The binder covers a sheet of strands and its adjoining loops on the target, a DUF4252 domain-containing protein from Bacteroidota. This surface mixes methionine, leucine and aromatic side chains with lysines and small polar groups.

Target sequence: MKSLFTILFSILLTSALTAQNKPETLKWLNKHKKYITMINPSGYSSKDFTVEMTESFIRAESRNDGEKYETKMYWSQIKKTMLGLTSGEKGYVTLNTEDEGFSAPSITLYLSDYSTEMREKLTLMANLSGTDVMMQTLDLRGSSIFGN

Starting 68-residue minibinder: QQYFDASYLKNVAEVVAFEIKEEGKSEETVEEAKEFLIDLFKEALKKGKVTEEDVKKIVSEALKKFLQ

The binder's first helix lies across the sheet, its second packs against target F102, and its third meets target L138 and I145. All structures and effects on binding described here come from computation rather than experiment. Each variant is compared with the parent, the best design up to that point, and residues belong to the binder unless identified as the target's.

## Variant 1: K10Y

Taken on its own, K10Y is predicted to disfavor binding. In helix 1, K10 rests against target F102 and hydrogen-bonds to the target backbone at F102 and A104. Tyrosine keeps the packing but loses both bonds, suggesting that this loop is better served by lysine's flexible hydrogen-bond donor. K10 stays.

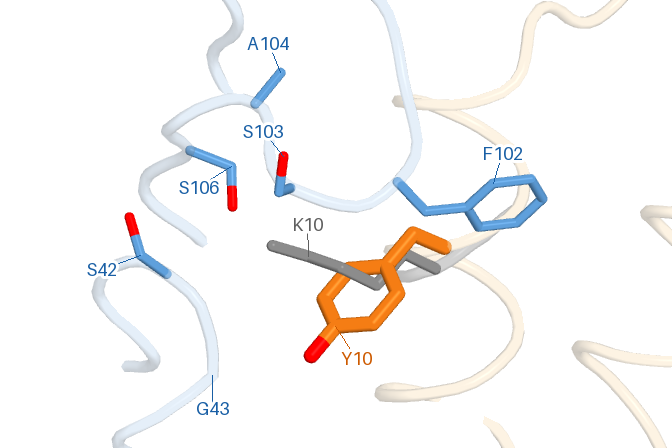
K10Y, with the old side chain gray, the new one orange, and target residues including F102 and A104 blue. Here and below, any dashes link polar atoms that lie close in one sampled model; the text counts only contacts that most of the models share.

## Variant 2: E52F

The E52F variant is dropped, with weaker predicted binding. Both side chains pack from helix 3 against target L138, but only glutamate hydrogen-bonds to the backbone of target D139. Q2, E14 and V15 also lose contacts, and new ones at Y8 and L9 apparently do not compensate.

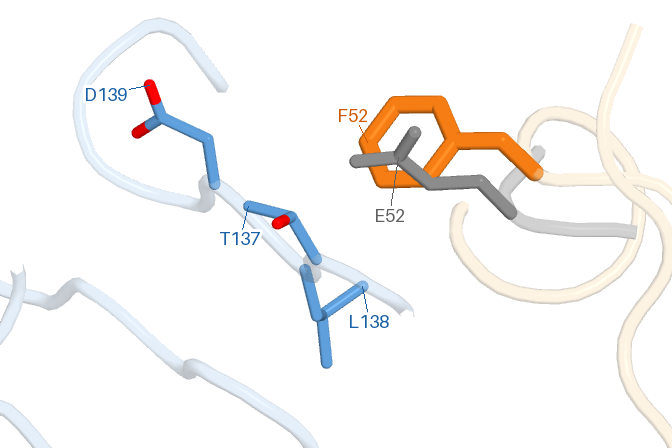
E52F beside target T137, L138 and D139.

## Variant 3: E14D

Once E14D is made, the modelled interaction remains about as strong as the parent's. Aspartate is one methylene shorter, yet it preserves the hydrogen bond from helix 1 to target N40. Either carboxylate seems adequate, and the parent is retained.

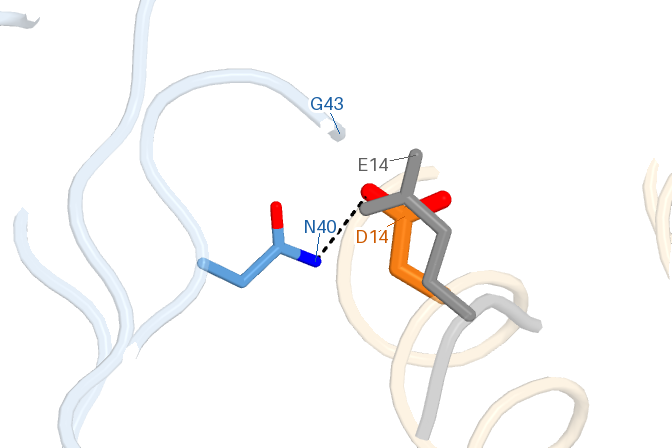
E14D near target N40 and G43.

## Variant 4: E14Y

The binder bearing E14Y is predicted to engage the target far less tightly than the parent does. Tyrosine loses the bond to target N40 and only grazes target N40, G43 and F102. The binder shifts, and Q2 and Y3 lose their hydrogen bonds to the target. The ring probably fits this polar site poorly, and it is rejected.

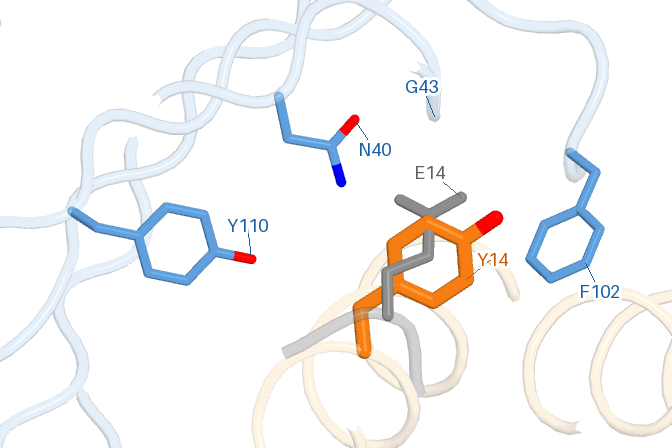
E14Y among target N40, G43, F102 and Y110.

## Variant 5: F4L

For F4L, the computed change in binding is a decrease. F4, in the N-terminal loop, lies against target L138, whereas leucine finds no lasting contact. Q2 also loses its bond to the backbone of target T137. Leucine may lack the ring's reach, so F4 remains.

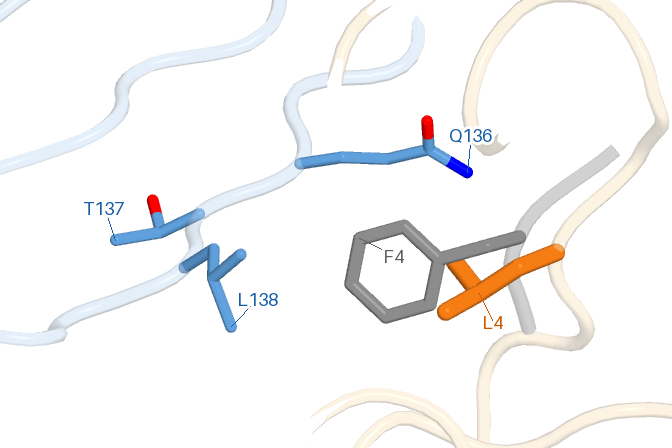
F4L beside target Q136, T137 and L138.

## Variant 6: L63Y

By itself, L63Y appears neutral for predicted binding. Tyrosine keeps this helix 3 position against target I145 and also reaches target F146, while D5 comes near the like-charged target E100. The added packing brings no net benefit, and the mutation is not adopted.

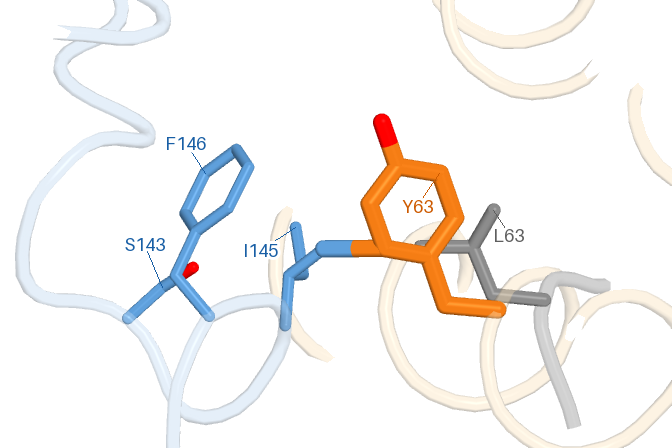
L63Y near target S143, I145 and F146.

## Variant 7: E23D

The E23D variant shows neither gain nor loss in modelled binding. Neither acid at this helix 1 position touches the target consistently, which probably explains why shortening the side chain matters little. The parent stands.

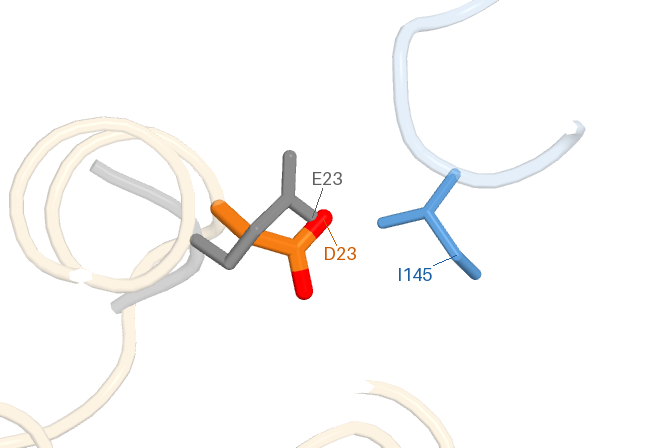
E23D, shown with target I145.

## Variant 8: E14L

With E14L in place, the predicted interaction is severely undermined. Leucine's side chain cannot reproduce glutamate's hydrogen bond to target N40. However, the binder can no longer be placed reliably on the target, so there are no new contacts to explain the size of the loss. E14 is kept.

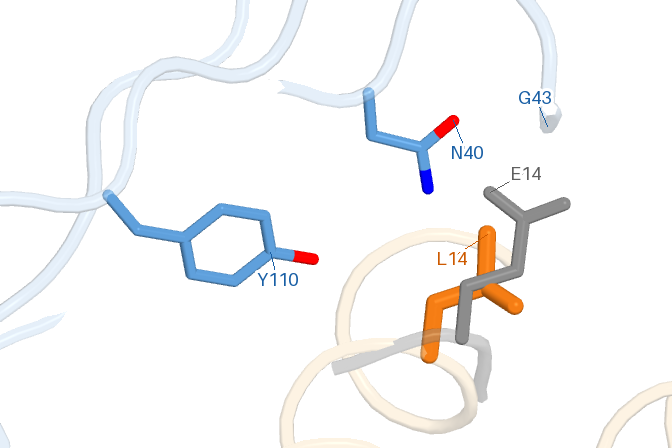
E14L, shown with target N40, G43 and Y110.

## Variant 9: F18N

The binder carrying F18N is expected to hold the target more tightly than the parent does. In helix 1, F18 lies against target M38, K47 and Y110. Asparagine retains the contacts with target M38 and Y110, and F41 now meets target F102. A smaller polar group may suit the lysine's neighborhood, although the gain could also arise at F41. This variant becomes the parent.

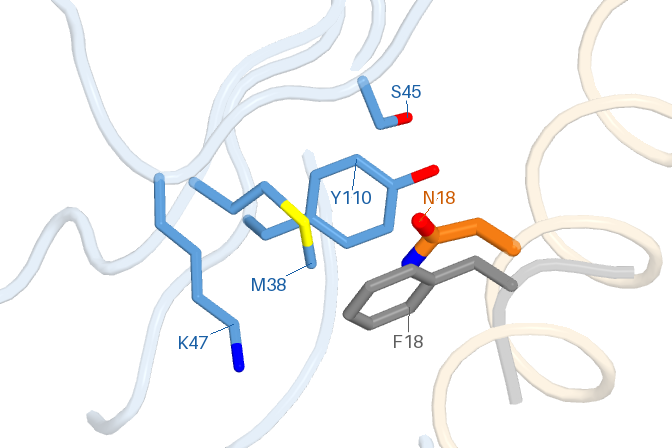
F18N among target M38, S45, K47 and Y110.

## Variant 10: L9M

For L9M, the computed change in binding is negligible. L9 in helix 1 only brushes target F102, and methionine makes no persistent contact, so little seems to be at stake. L9 stays.

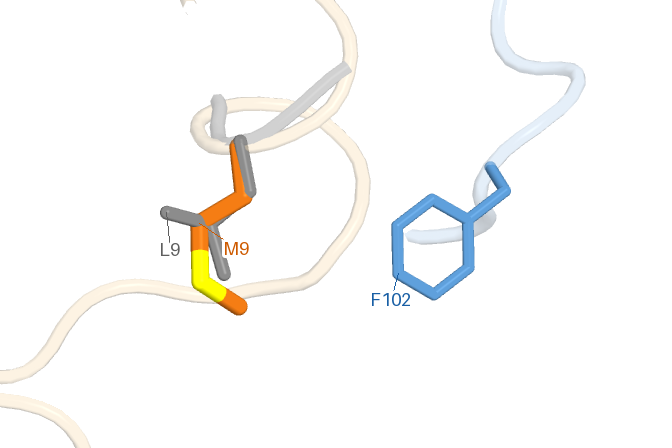
L9M near target F102.

## Variant 11: L45D

Considered alone, L45D appears to leave predicted binding unchanged. Aspartate gives up most of leucine's packing from helix 2 against target F102. Meanwhile L9 settles against that ring and Y8 against target Q136, perhaps offsetting the loss. The mutation is not carried forward.

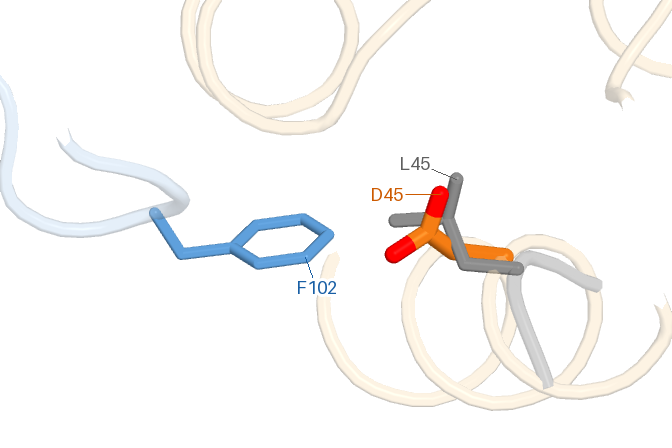
L45D beside target F102.

## Variant 12: F4L

The F4L variant, now built on the F18N parent, is discarded with much weaker predicted binding. Here F4 only skims target Q136 and T137, and leucine skims just the former. That small difference does not explain so large a loss, but both backgrounds favor phenylalanine.

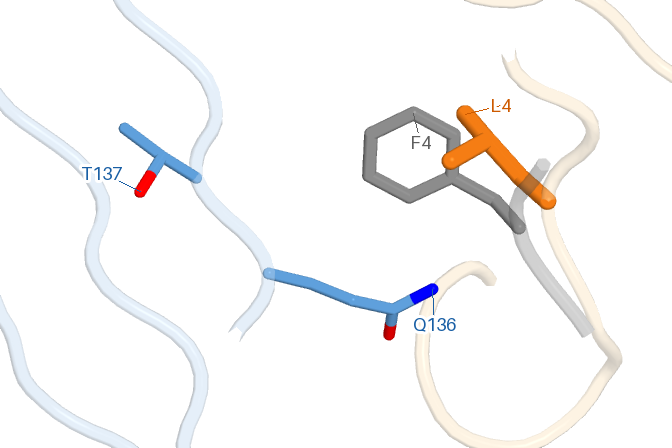
F4L near target Q136 and T137.

## Variant 13: V15Y

Once V15Y is made, the modelled interaction weakens. Valine in helix 1 nestles against target Y92 and Y110. Tyrosine keeps both, adds packing with target T86 and F146, and hydrogen-bonds to that threonine. Y8 also gains contacts. These additions do not account for the decline, though accommodating the large ring may strain the fit. V15 is retained.

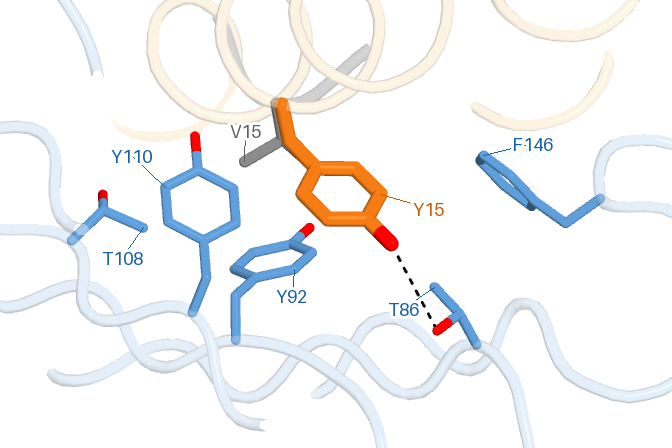
V15Y among target T86, Y92, Y110 and F146.

## Variant 14: V55T

The binder bearing V55T is predicted to engage the target more tightly than the parent does. Threonine resembles valine in shape and preserves the packing of helix 3 against target L138. Its hydroxyl may suit a partly exposed position, but no new contact explains the gain. V55T joins F18N in the parent.

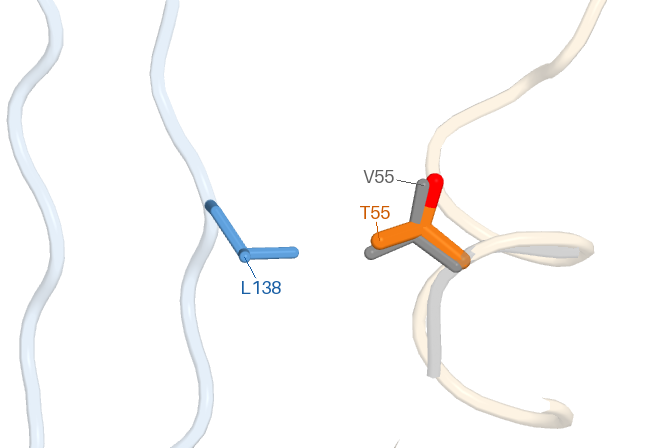
V55T beside target L138.

## Variant 15: Y8S

For Y8S, the computed change in binding is an increase. Y8 in helix 1 leans on target M82, whereas serine hydrogen-bonds to target K80 and Q136. F4 also regains its packing against target L138. The short side chain plausibly places a hydroxyl between polar partners while leaving room for F4. Y8S is added to the parent.

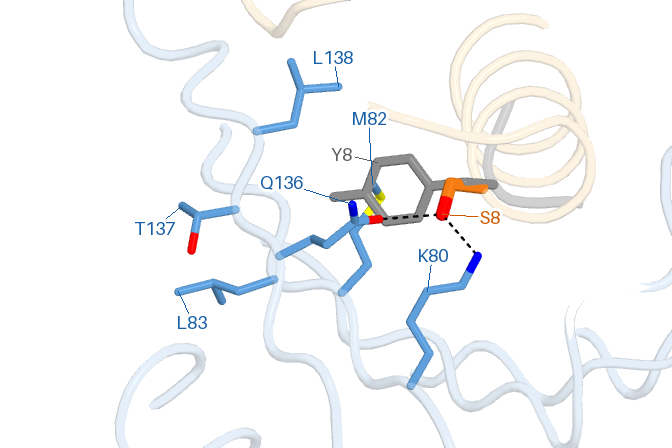
Y8S among target K80, M82, Q136 and L138.

## Variant 16: E14D

Taken on its own in this newer parent, E14D again appears neutral for predicted binding. E14 now makes only glancing contact with target N40, S106 and Y110, and aspartate with target N40 and Y110. K10 loses its bond to the backbone of target A104 without evident cost. The parent is unchanged.

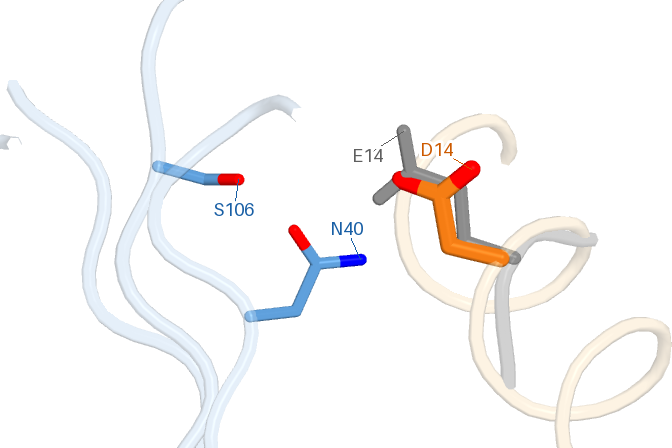
E14D near target N40 and S106.

## Variant 17: N11L

The N11L variant is rejected, as it is predicted to bind far more weakly. From helix 1, N11 rests on target T94 and hydrogen-bonds to target N96 and S106. Leucine packs against target T94 and S106 but forms neither bond, probably leaving polar groups covered without partners. F41 also loses contact with target F102, although K10 gains a bond to that residue's backbone.

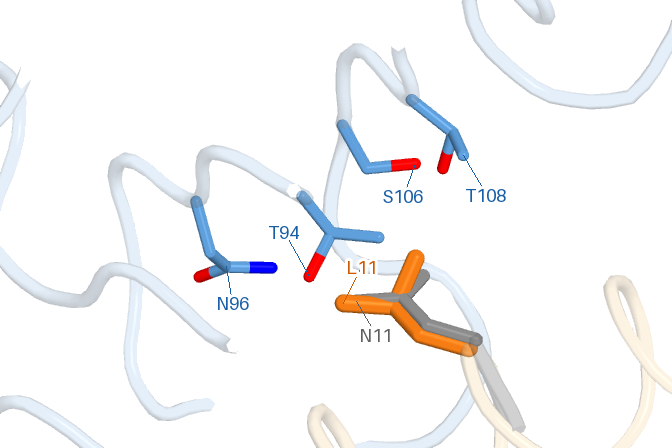
N11L among target T94, N96, S106 and T108.

## What the target wants from a binder

The best design is Y8S+F18N+V55T. It has a confidently modelled interface and is predicted to bind far better than the starting design.

Final sequence: QQYFDASSLKNVAEVVANEIKEEGKSEETVEEAKEFLIDLFKEALKKGKVTEEDTKKIVSEALKKFLQ

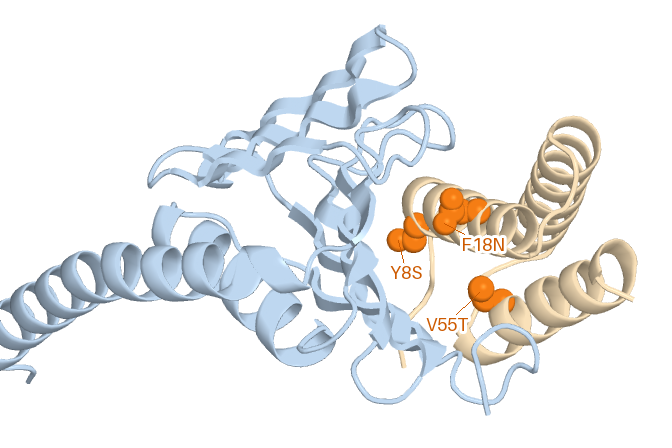
The final complex, with the target pale blue, the binder pale orange, and the side chains of Y8S+F18N+V55T as orange spheres.

Along helix 1, the predictions favor compact polar side chains: S8 bonding to target K80 and Q136, N11 bonding to target N96 and S106, and N18 resting on target M38 and Y110. Position 14 accepts either acid, and position 15 prefers valine to tyrosine against target Y92 and Y110. Salt bridges from D5 to target K80 and from E22 to target K47 flank this stretch, although no variant tests them directly.

Two nonpolar target residues gather much of the remaining packing. Target F102 is surrounded by A6, K10 and helix 2, with lysine preferred to tyrosine at position 10. Target L138 meets F4, V12 and helix 3, where the models favor keeping the ring of F4 and the hydrogen-bonding E52, and placing threonine at position 55.

The substitutions tried at positions 9, 23, 45 and 63 make little difference. The predictions argue against leucine at positions 4, 11 and 14, and against aromatic rings at 10, 14, 15 and 52. On this surface, they reward well-placed polar groups of modest size over added bulk.